Q: The target is a bacterial DUF488 domain-containing protein, and the binder is a 78-residue minibinder.

Target: MAISLFTIGYTQSTAERFFSRLTDAGVATLIDIRVSNRSQLAGFAKMPDLAFFLERVSGIAYRYEELLAPPLEVMRAYRAKELSYPAYADTYRGLLIERGAAEKLNPAAFDRGCLLCSEAKPDTCHRKLAVEHLSERWGDEVVIGHL

Starting design: ETYTVTIDYEDDEDNPSGTATLTDSDGTSYEYKALLFPDEDGDYINALAARIDEDGNVHFLNVIIKKGEKTGTVTKLN

Here is the predicted structure of the unmutated complex.
């Protein structure tokens, strides 16, 4: 089964550019993998706003995928430059293996999906690490696009 | 047409959202949900704002405001 899996960051972007990149690529679902700074109960604040705009502007579905989100303490250390990118990447990849993320997630649910993180470029963002990990574990039929 | 726009938002790098209050020249205020797109290298915030009126119609605004200011450029999108 071939799937198309995208990534996107929203910083250093206008609203028009952000949504047009998603629609031009044919994204069906935006899959949020950002760190949550809040409890599961408090996470609703960011989900309703983004989900509302995705639906009303573009008809794109929204969901959060905790299995692909980095832990808060790891992300804080990386952002504070207390953790190098290679060390961060090793830690994040190890967590995906430990969590069994690729085995627990259904590849079909990611077709025309787009992983969301904050960074403008994928080069030092966990979204790149996530799609590479999933593609490796799911096989040759994953086509990756960084938007 | 001149509007006063106030954006109230949380300083959260991972979840920049808030509300925008738009007041027209007659003094009538409208509350919008806002999704913020900050420019890391610039002095401006782009906000996409929306509200639903009594008839169910969605009103979209594009707002560009200088950080620290209370007014900005408002463009109606529909």
């Amino acid at each position: 089964m071939a799937i198309s899996l995208f990534t996107i960051g929203y910083t250093q972007s206008t609203a028009e550019r952000f949504f047009s990149r998603l629609t031009d690529a044919g994204v069906a679902t935006l899959i949020d993998i950002r760190v949550s700074n809040r409890s599961q109960l408090a996470g609703f604040a960011k989900m309703p706003d983004l989900a509302f705009f995705l639906e009303r502007v573009s008809g794109i579905a929204y969901r959060y995928e905790e299995l692909l989100a980095p832990p808060l303490e790891v992300m804080r250390a990386y952002r504070a430059k207390e953790l190098s990118y290679p060390a961060y990447a090793d830690t994040y990849r190890g967590l995906l293996i430990e969590r069994g993320a690729a085995e627990k997630l259904n590849p079909a649910a990611f077709d025309r999906g787009c992983l969301l993180c904050s960074e403008a470029k994928p080069d030092t963002c966990h979204r790149k690490l996530a799609v590479e990990h999933l593609s490796e574990r799911w096989g040759d039929e994953v086509v990756i696009g960084h938007l | 047409e001149t509007y006063t726009v106030t954006i109230d938002y949380e300083d959260d790098e991972d979840n920049p959202s808030g509300t925008a209050t738009l007041t027209d020249s007659d003094g009538t205020s409208y509350e919008y949900k806002a999704l913020l797109f900050p420019d890391e290298d610039g002095d401006y915030i782009n906000a996409l704002a929306a509200r639903i009126d009594e008839d169910g119609n969605v009103h979209f605004l594009n707002v560009i405001i200088k950080k620290g200011e209370k007014t900005g450029t408002v463009t109606k999108l529909n």

How does this design sit on the target?

A: Every structure here is computed, and every statement about binding comes from a prediction rather than a measurement. Binder strand residues L35, L48, A50, I52 and F60 cover a hydrophobic, helical patch around target F52 and F53. Binder F37 lies against target Y10, S13, T14, A15 and F18, and binder K33 forms a salt bridge with target D49. Binder loops reach target Y10, Q12 and R79.

Q: What happens if the binder takes K33Q, A34I, L35F and A49M together?

A: K33 pairs with target D49, L35 rests on target L50 and F53, and both alanines graze that F53. The mutant is predicted to impair binding. Q33 now meets target P48, and F35 additionally reaches target Y10. The lost salt bridge may contribute, but the mutations cannot be judged separately.

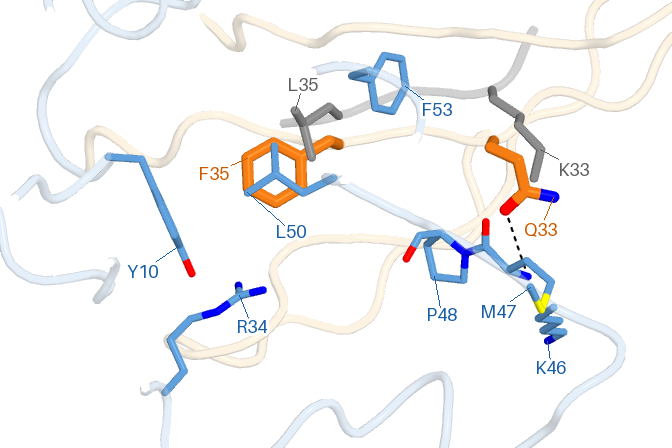
L35F and K33Q are shown near target Y10, P48, L50 and F53, with old side chains gray, new ones orange and target residues blue. Here and below, any dashes link polar atoms that lie close in one sampled model; the text follows the consensus of the predictions, so the two can differ.

Q: What about E13L, P16I, F37Y and N46M on the starting design?

A: E13 brushes target S118, P16 touches target Y10, F37 sits between target Y10 and F18, and N46 hydrogen-bonds to the backbone of target A15. Computed binding goes down. The mutant cannot be placed reliably, so contacts offer no explanation.

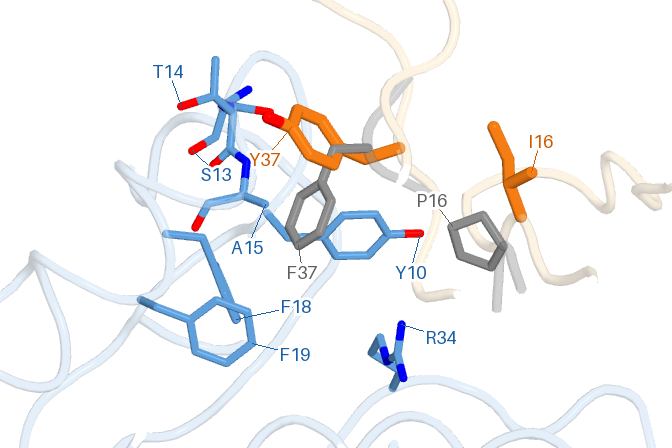
F37Y and P16I are laid onto the earlier design's pose, near target Y10, A15, F18 and R34.

Q: And N46E alone?

A: This replaces the strand asparagine bonded to the backbone of target A15, and it is predicted to improve binding. E46 keeps that bond and also nestles against target T14 and A15, probably because it is longer. Binder L35 now reaches target Y10. This becomes the best design so far.

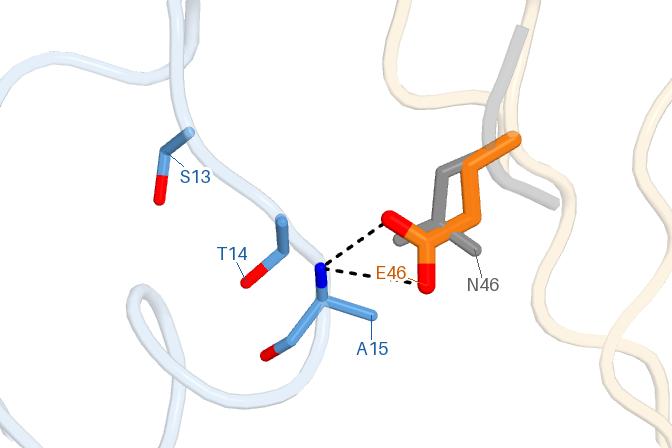
N46E is shown beside target S13, T14 and A15.

Q: What does K33R do to that design?

A: Besides pairing with target D49, the lysine lies against target F52 and F53. Computed binding is essentially unchanged. Arginine retains the salt bridge and the contact with target F52, suggesting that either long, positive side chain serves. K33 stays.

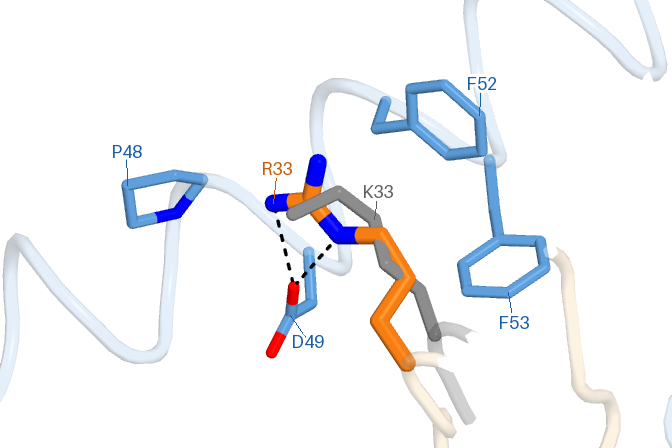
K33R is shown with target P48, D49, F52 and F53.

Q: How does I52P fare?

A: I52, on a strand, leans on target F52. The modelled interaction holds steady, and the mutation is not kept. Proline only skims that ring, so the isoleucine's packing seems to contribute little.

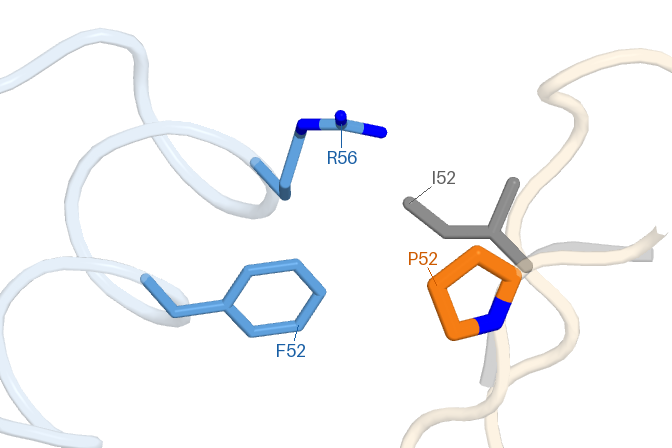
I52P appears next to target F52 and R56.

Q: What if E46 becomes glutamine?

A: The glutamate contacts target T14 and A15, bonding to the latter's backbone. E46Q comes out about level in the prediction, so E46 remains. Glutamine preserves those contacts and adds a hydrogen bond to target E16, without evident gain. Since both residues are a carbon longer than asparagine, reach probably matters more than charge.

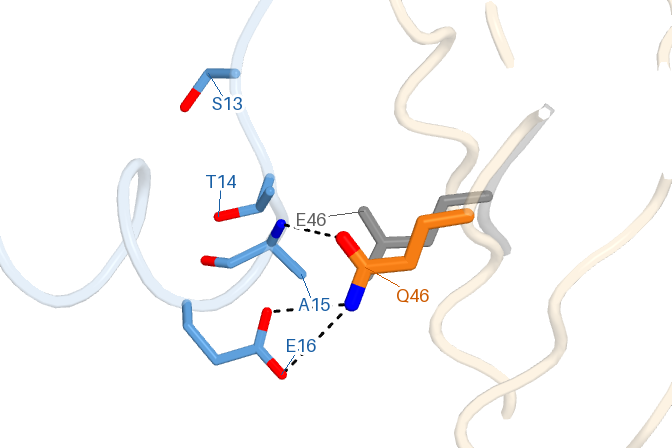
E46Q is shown with target T14, A15 and E16.

Q: And K33T?

A: This removes the lysine spanning target D49, F52 and F53. The mutation is predicted to diminish binding. Threonine hardly reaches target F53, and binder F37 and A50 lose contact with target Y10 and F52, respectively. A short, neutral side chain apparently cannot replace the salt bridge and packing.

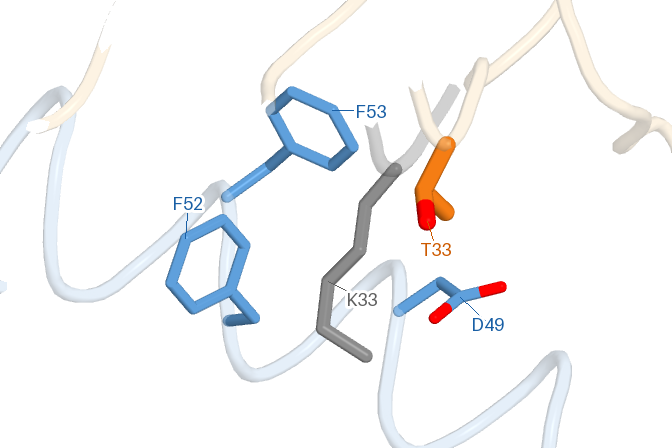
K33T is shown facing target D49, F52 and F53.

Q: What comes of F37Q?

A: The ring of this strand residue lies among target Y10, T14, A15 and F18. The modelled interaction gets much weaker, and no dependable pose emerges. Flexible, polar glutamine is presumably a poor substitute for a flat hydrophobic surface here.

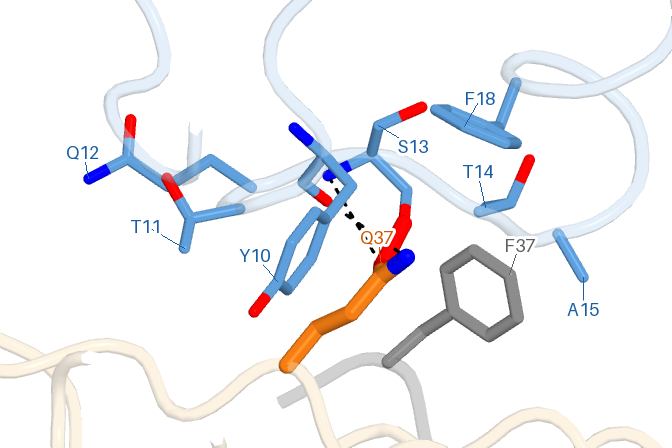
F37Q is shown among target Y10, T14, A15 and F18.

Q: How about combining D12E, P16S, F37V and E40D?

A: D12 grazes target N37, P16 rests on target Y10, F37 occupies the site just described, and E40 hydrogen-bonds to target T11 and Q12. This mutant comes out far behind in the prediction, with its placement uncertain. Losing the ring at position 37 is a plausible cause, though the other mutations may share the blame.

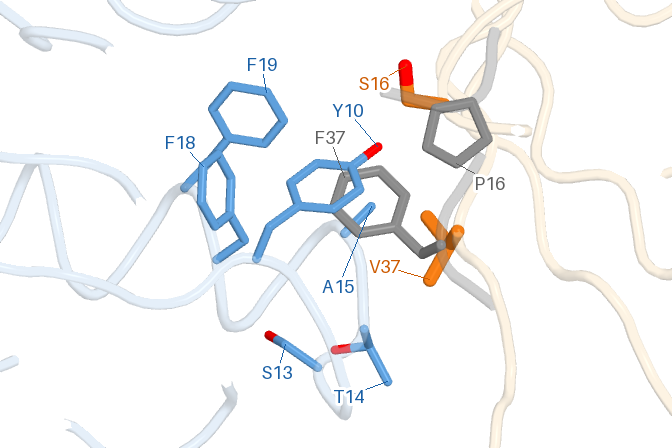
F37V and P16S are overlaid on the earlier design's pose, near target Y10, T14, A15 and F18.

Q: How about combining E13P, K33R, E40P and I52E?

A: In the loops, E13 has no lasting contact and E40 bonds to target T11 and Q12. K33 pairs with target D49, and I52 touches target F52. Computed binding goes up, making this the best design so far.

The backbone of P13 hydrogen-bonds to target Y10, R33 keeps the salt bridge, P40 rests on target T11, and E52 just reaches target R56. Binder P38 gains a backbone-to-backbone bond with target Q12, which binder D41 also engages. Proline restricts backbone motion and may steady these loops, but no single mutation can take the credit.

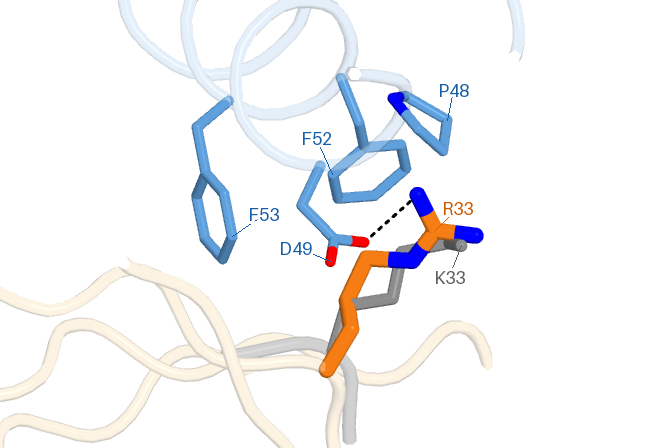
K33R is shown near target P48, D49, F52 and F53.

Q: From there, what does R33Y do?

A: The arginine stretches along target F52 and F53 and pairs with target D49. Tyrosine is predicted to impair binding severely. It makes only glancing contact with target D49 and F53, and binder P13 loses its bond to target Y10. A rigid, uncharged ring seems unable to reproduce either the pairing or the fit.

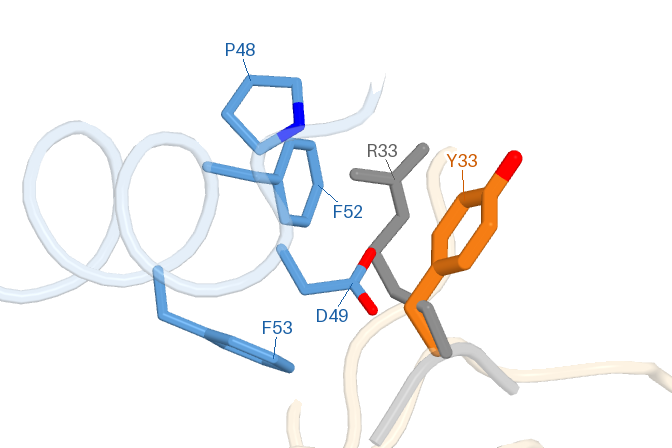
R33Y is drawn with target P48, D49, F52 and F53.

Q: And R33Q?

A: The same arginine contacts with target D49, F52 and F53 are at stake. The modelled interaction gets weaker. Glutamine settles against target P48 instead, and new bonds from binder P13 and D14 to target S118 do not compensate. Every neutral replacement tried here loses the salt bridge, which points to a need for positive charge.

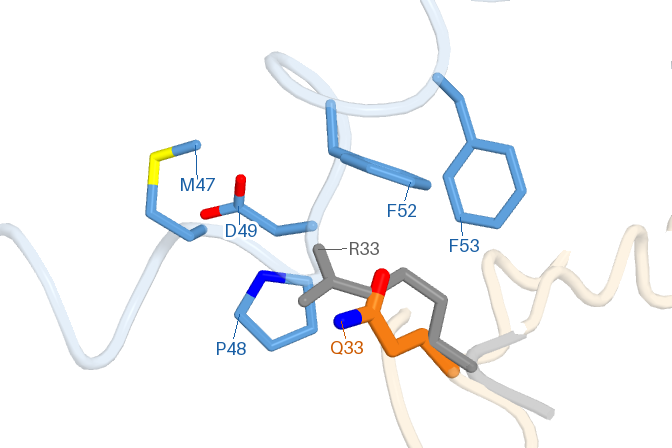
R33Q appears alongside target P48, D49, F52 and F53.

Q: What does P16I do by itself?

A: The loop proline sits against target Y10. The mutation is predicted to boost binding and joins the best design so far. Isoleucine touches the same tyrosine, while binder R33 gains a bond to the backbone of target M47 and binder L48 meets target A15. The branched side chain may fit the ring better or let the loop resettle. P16I was also in an earlier mutant that fell behind, so a combination can conceal a useful mutation.

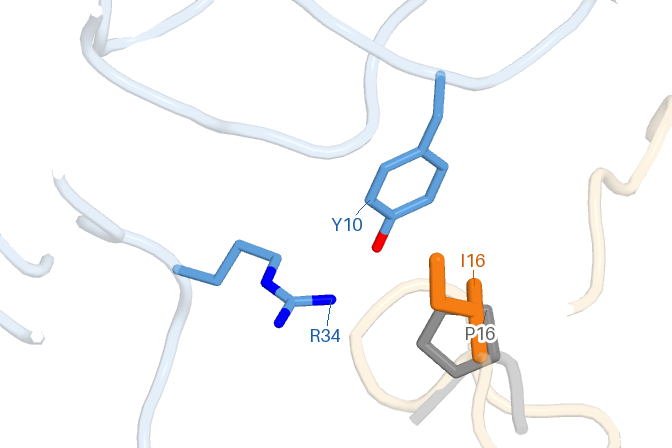
P16I is shown with target Y10 and R34.

Q: What about N15D, next door?

A: N15 only brushes target R34. Computed binding scarcely moves, and N15 is retained. Aspartate makes slight contact with target Y10 and R34 but forms no salt bridge, so the position is probably too peripheral for the charge to help.

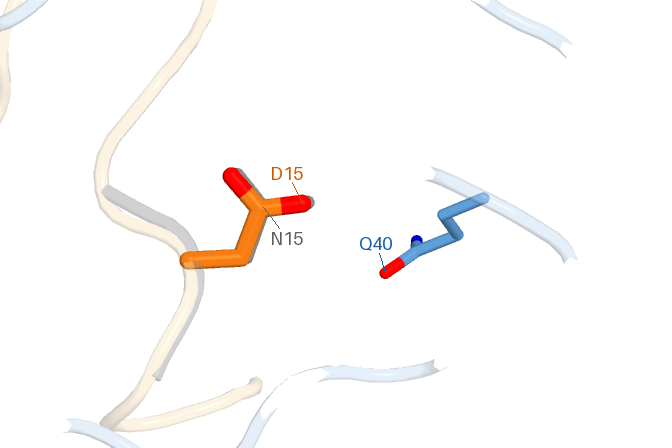
N15D is shown with target Q40.

Q: How does F60M turn out?

A: F60, on a strand, covers target F53 and V57. The mutant comes out behind in the prediction. Methionine holds on to target F53 but loses V57, and a salt bridge that binder E52 now makes with target R56 disappears too. The broad ring likely covers this helical surface better than a slender chain.

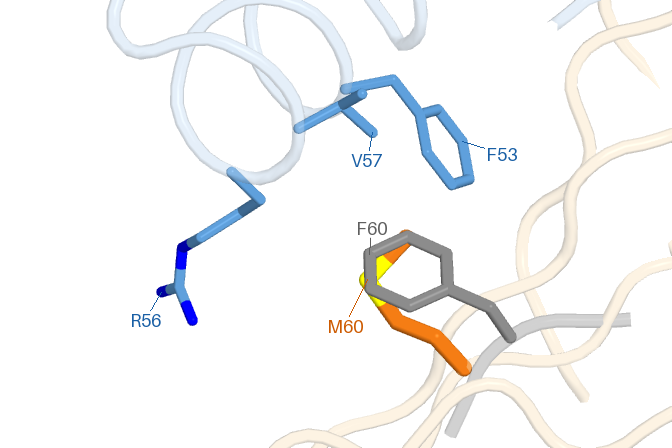
F60M is shown against target F53, R56 and V57.

Q: And F37Y by itself?

A: The phenylalanine contacts target Y10, T14, A15 and F18. With tyrosine, computed binding goes down sharply. The ring keeps those neighbors, but bonds from binder P13, R33 and P38 to target Y10, M47 and Q12, respectively, are lost. Accommodating the added hydroxyl may shift the binder enough to disturb them.

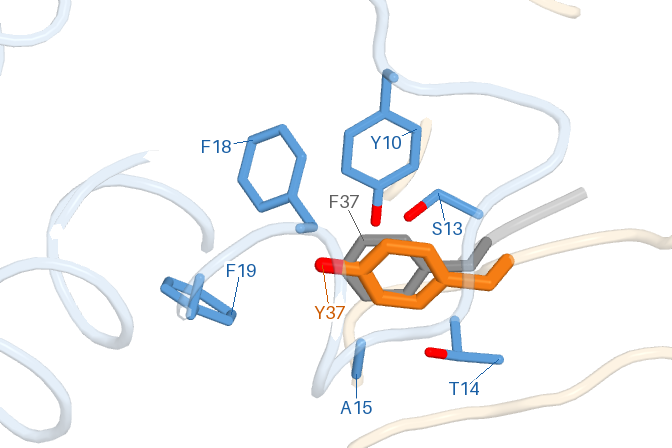
F37Y is shown among target Y10, T14, A15 and F18.

Q: Which design is best overall?

A: It carries E13P, P16I, K33R, E40P, N46E and I52E. Its predicted binding is far stronger than the starting design's, and its interface is modelled with confidence.

Final design: ETYTVTIDYEDDPDNISGTATLTDSDGTSYEYRALLFPDPDGDYIEALAAREDEDGNVHFLNVIIKKGEKTGTVTKLN

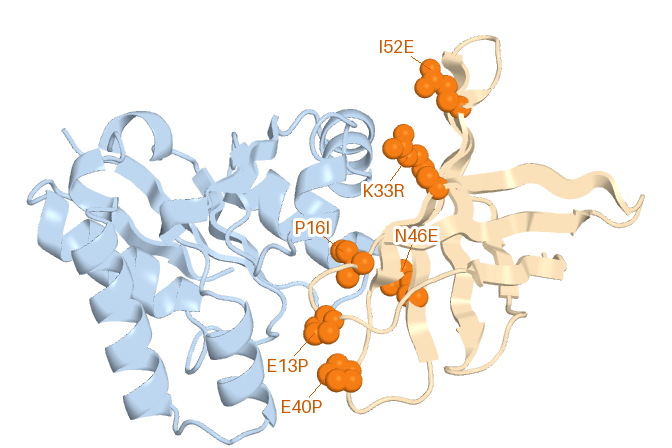
The whole final complex shows the target in pale blue and the binder in pale orange, with side chains that differ from the start as orange spheres.

Q: What does this target want from a binder?

A: The predictions favor a hydrophobic strand face, with phenylalanine at binder position 37 against target Y10 and F18, and another at 60 over target F53 and V57. Binder L35, L48 and A50 complete that face, though none is tested alone. They also favor lysine or arginine at 33 to pair with target D49, glutamate or glutamine at 46 to reach target T14 and A15, and isoleucine at 16 against target Y10. Prolines at 13 and 40 and glutamate at 52 are supported only as part of a group.

They disfavor neutral residues at 33, methionine at 60, and every replacement tried at 37, even one as similar as tyrosine.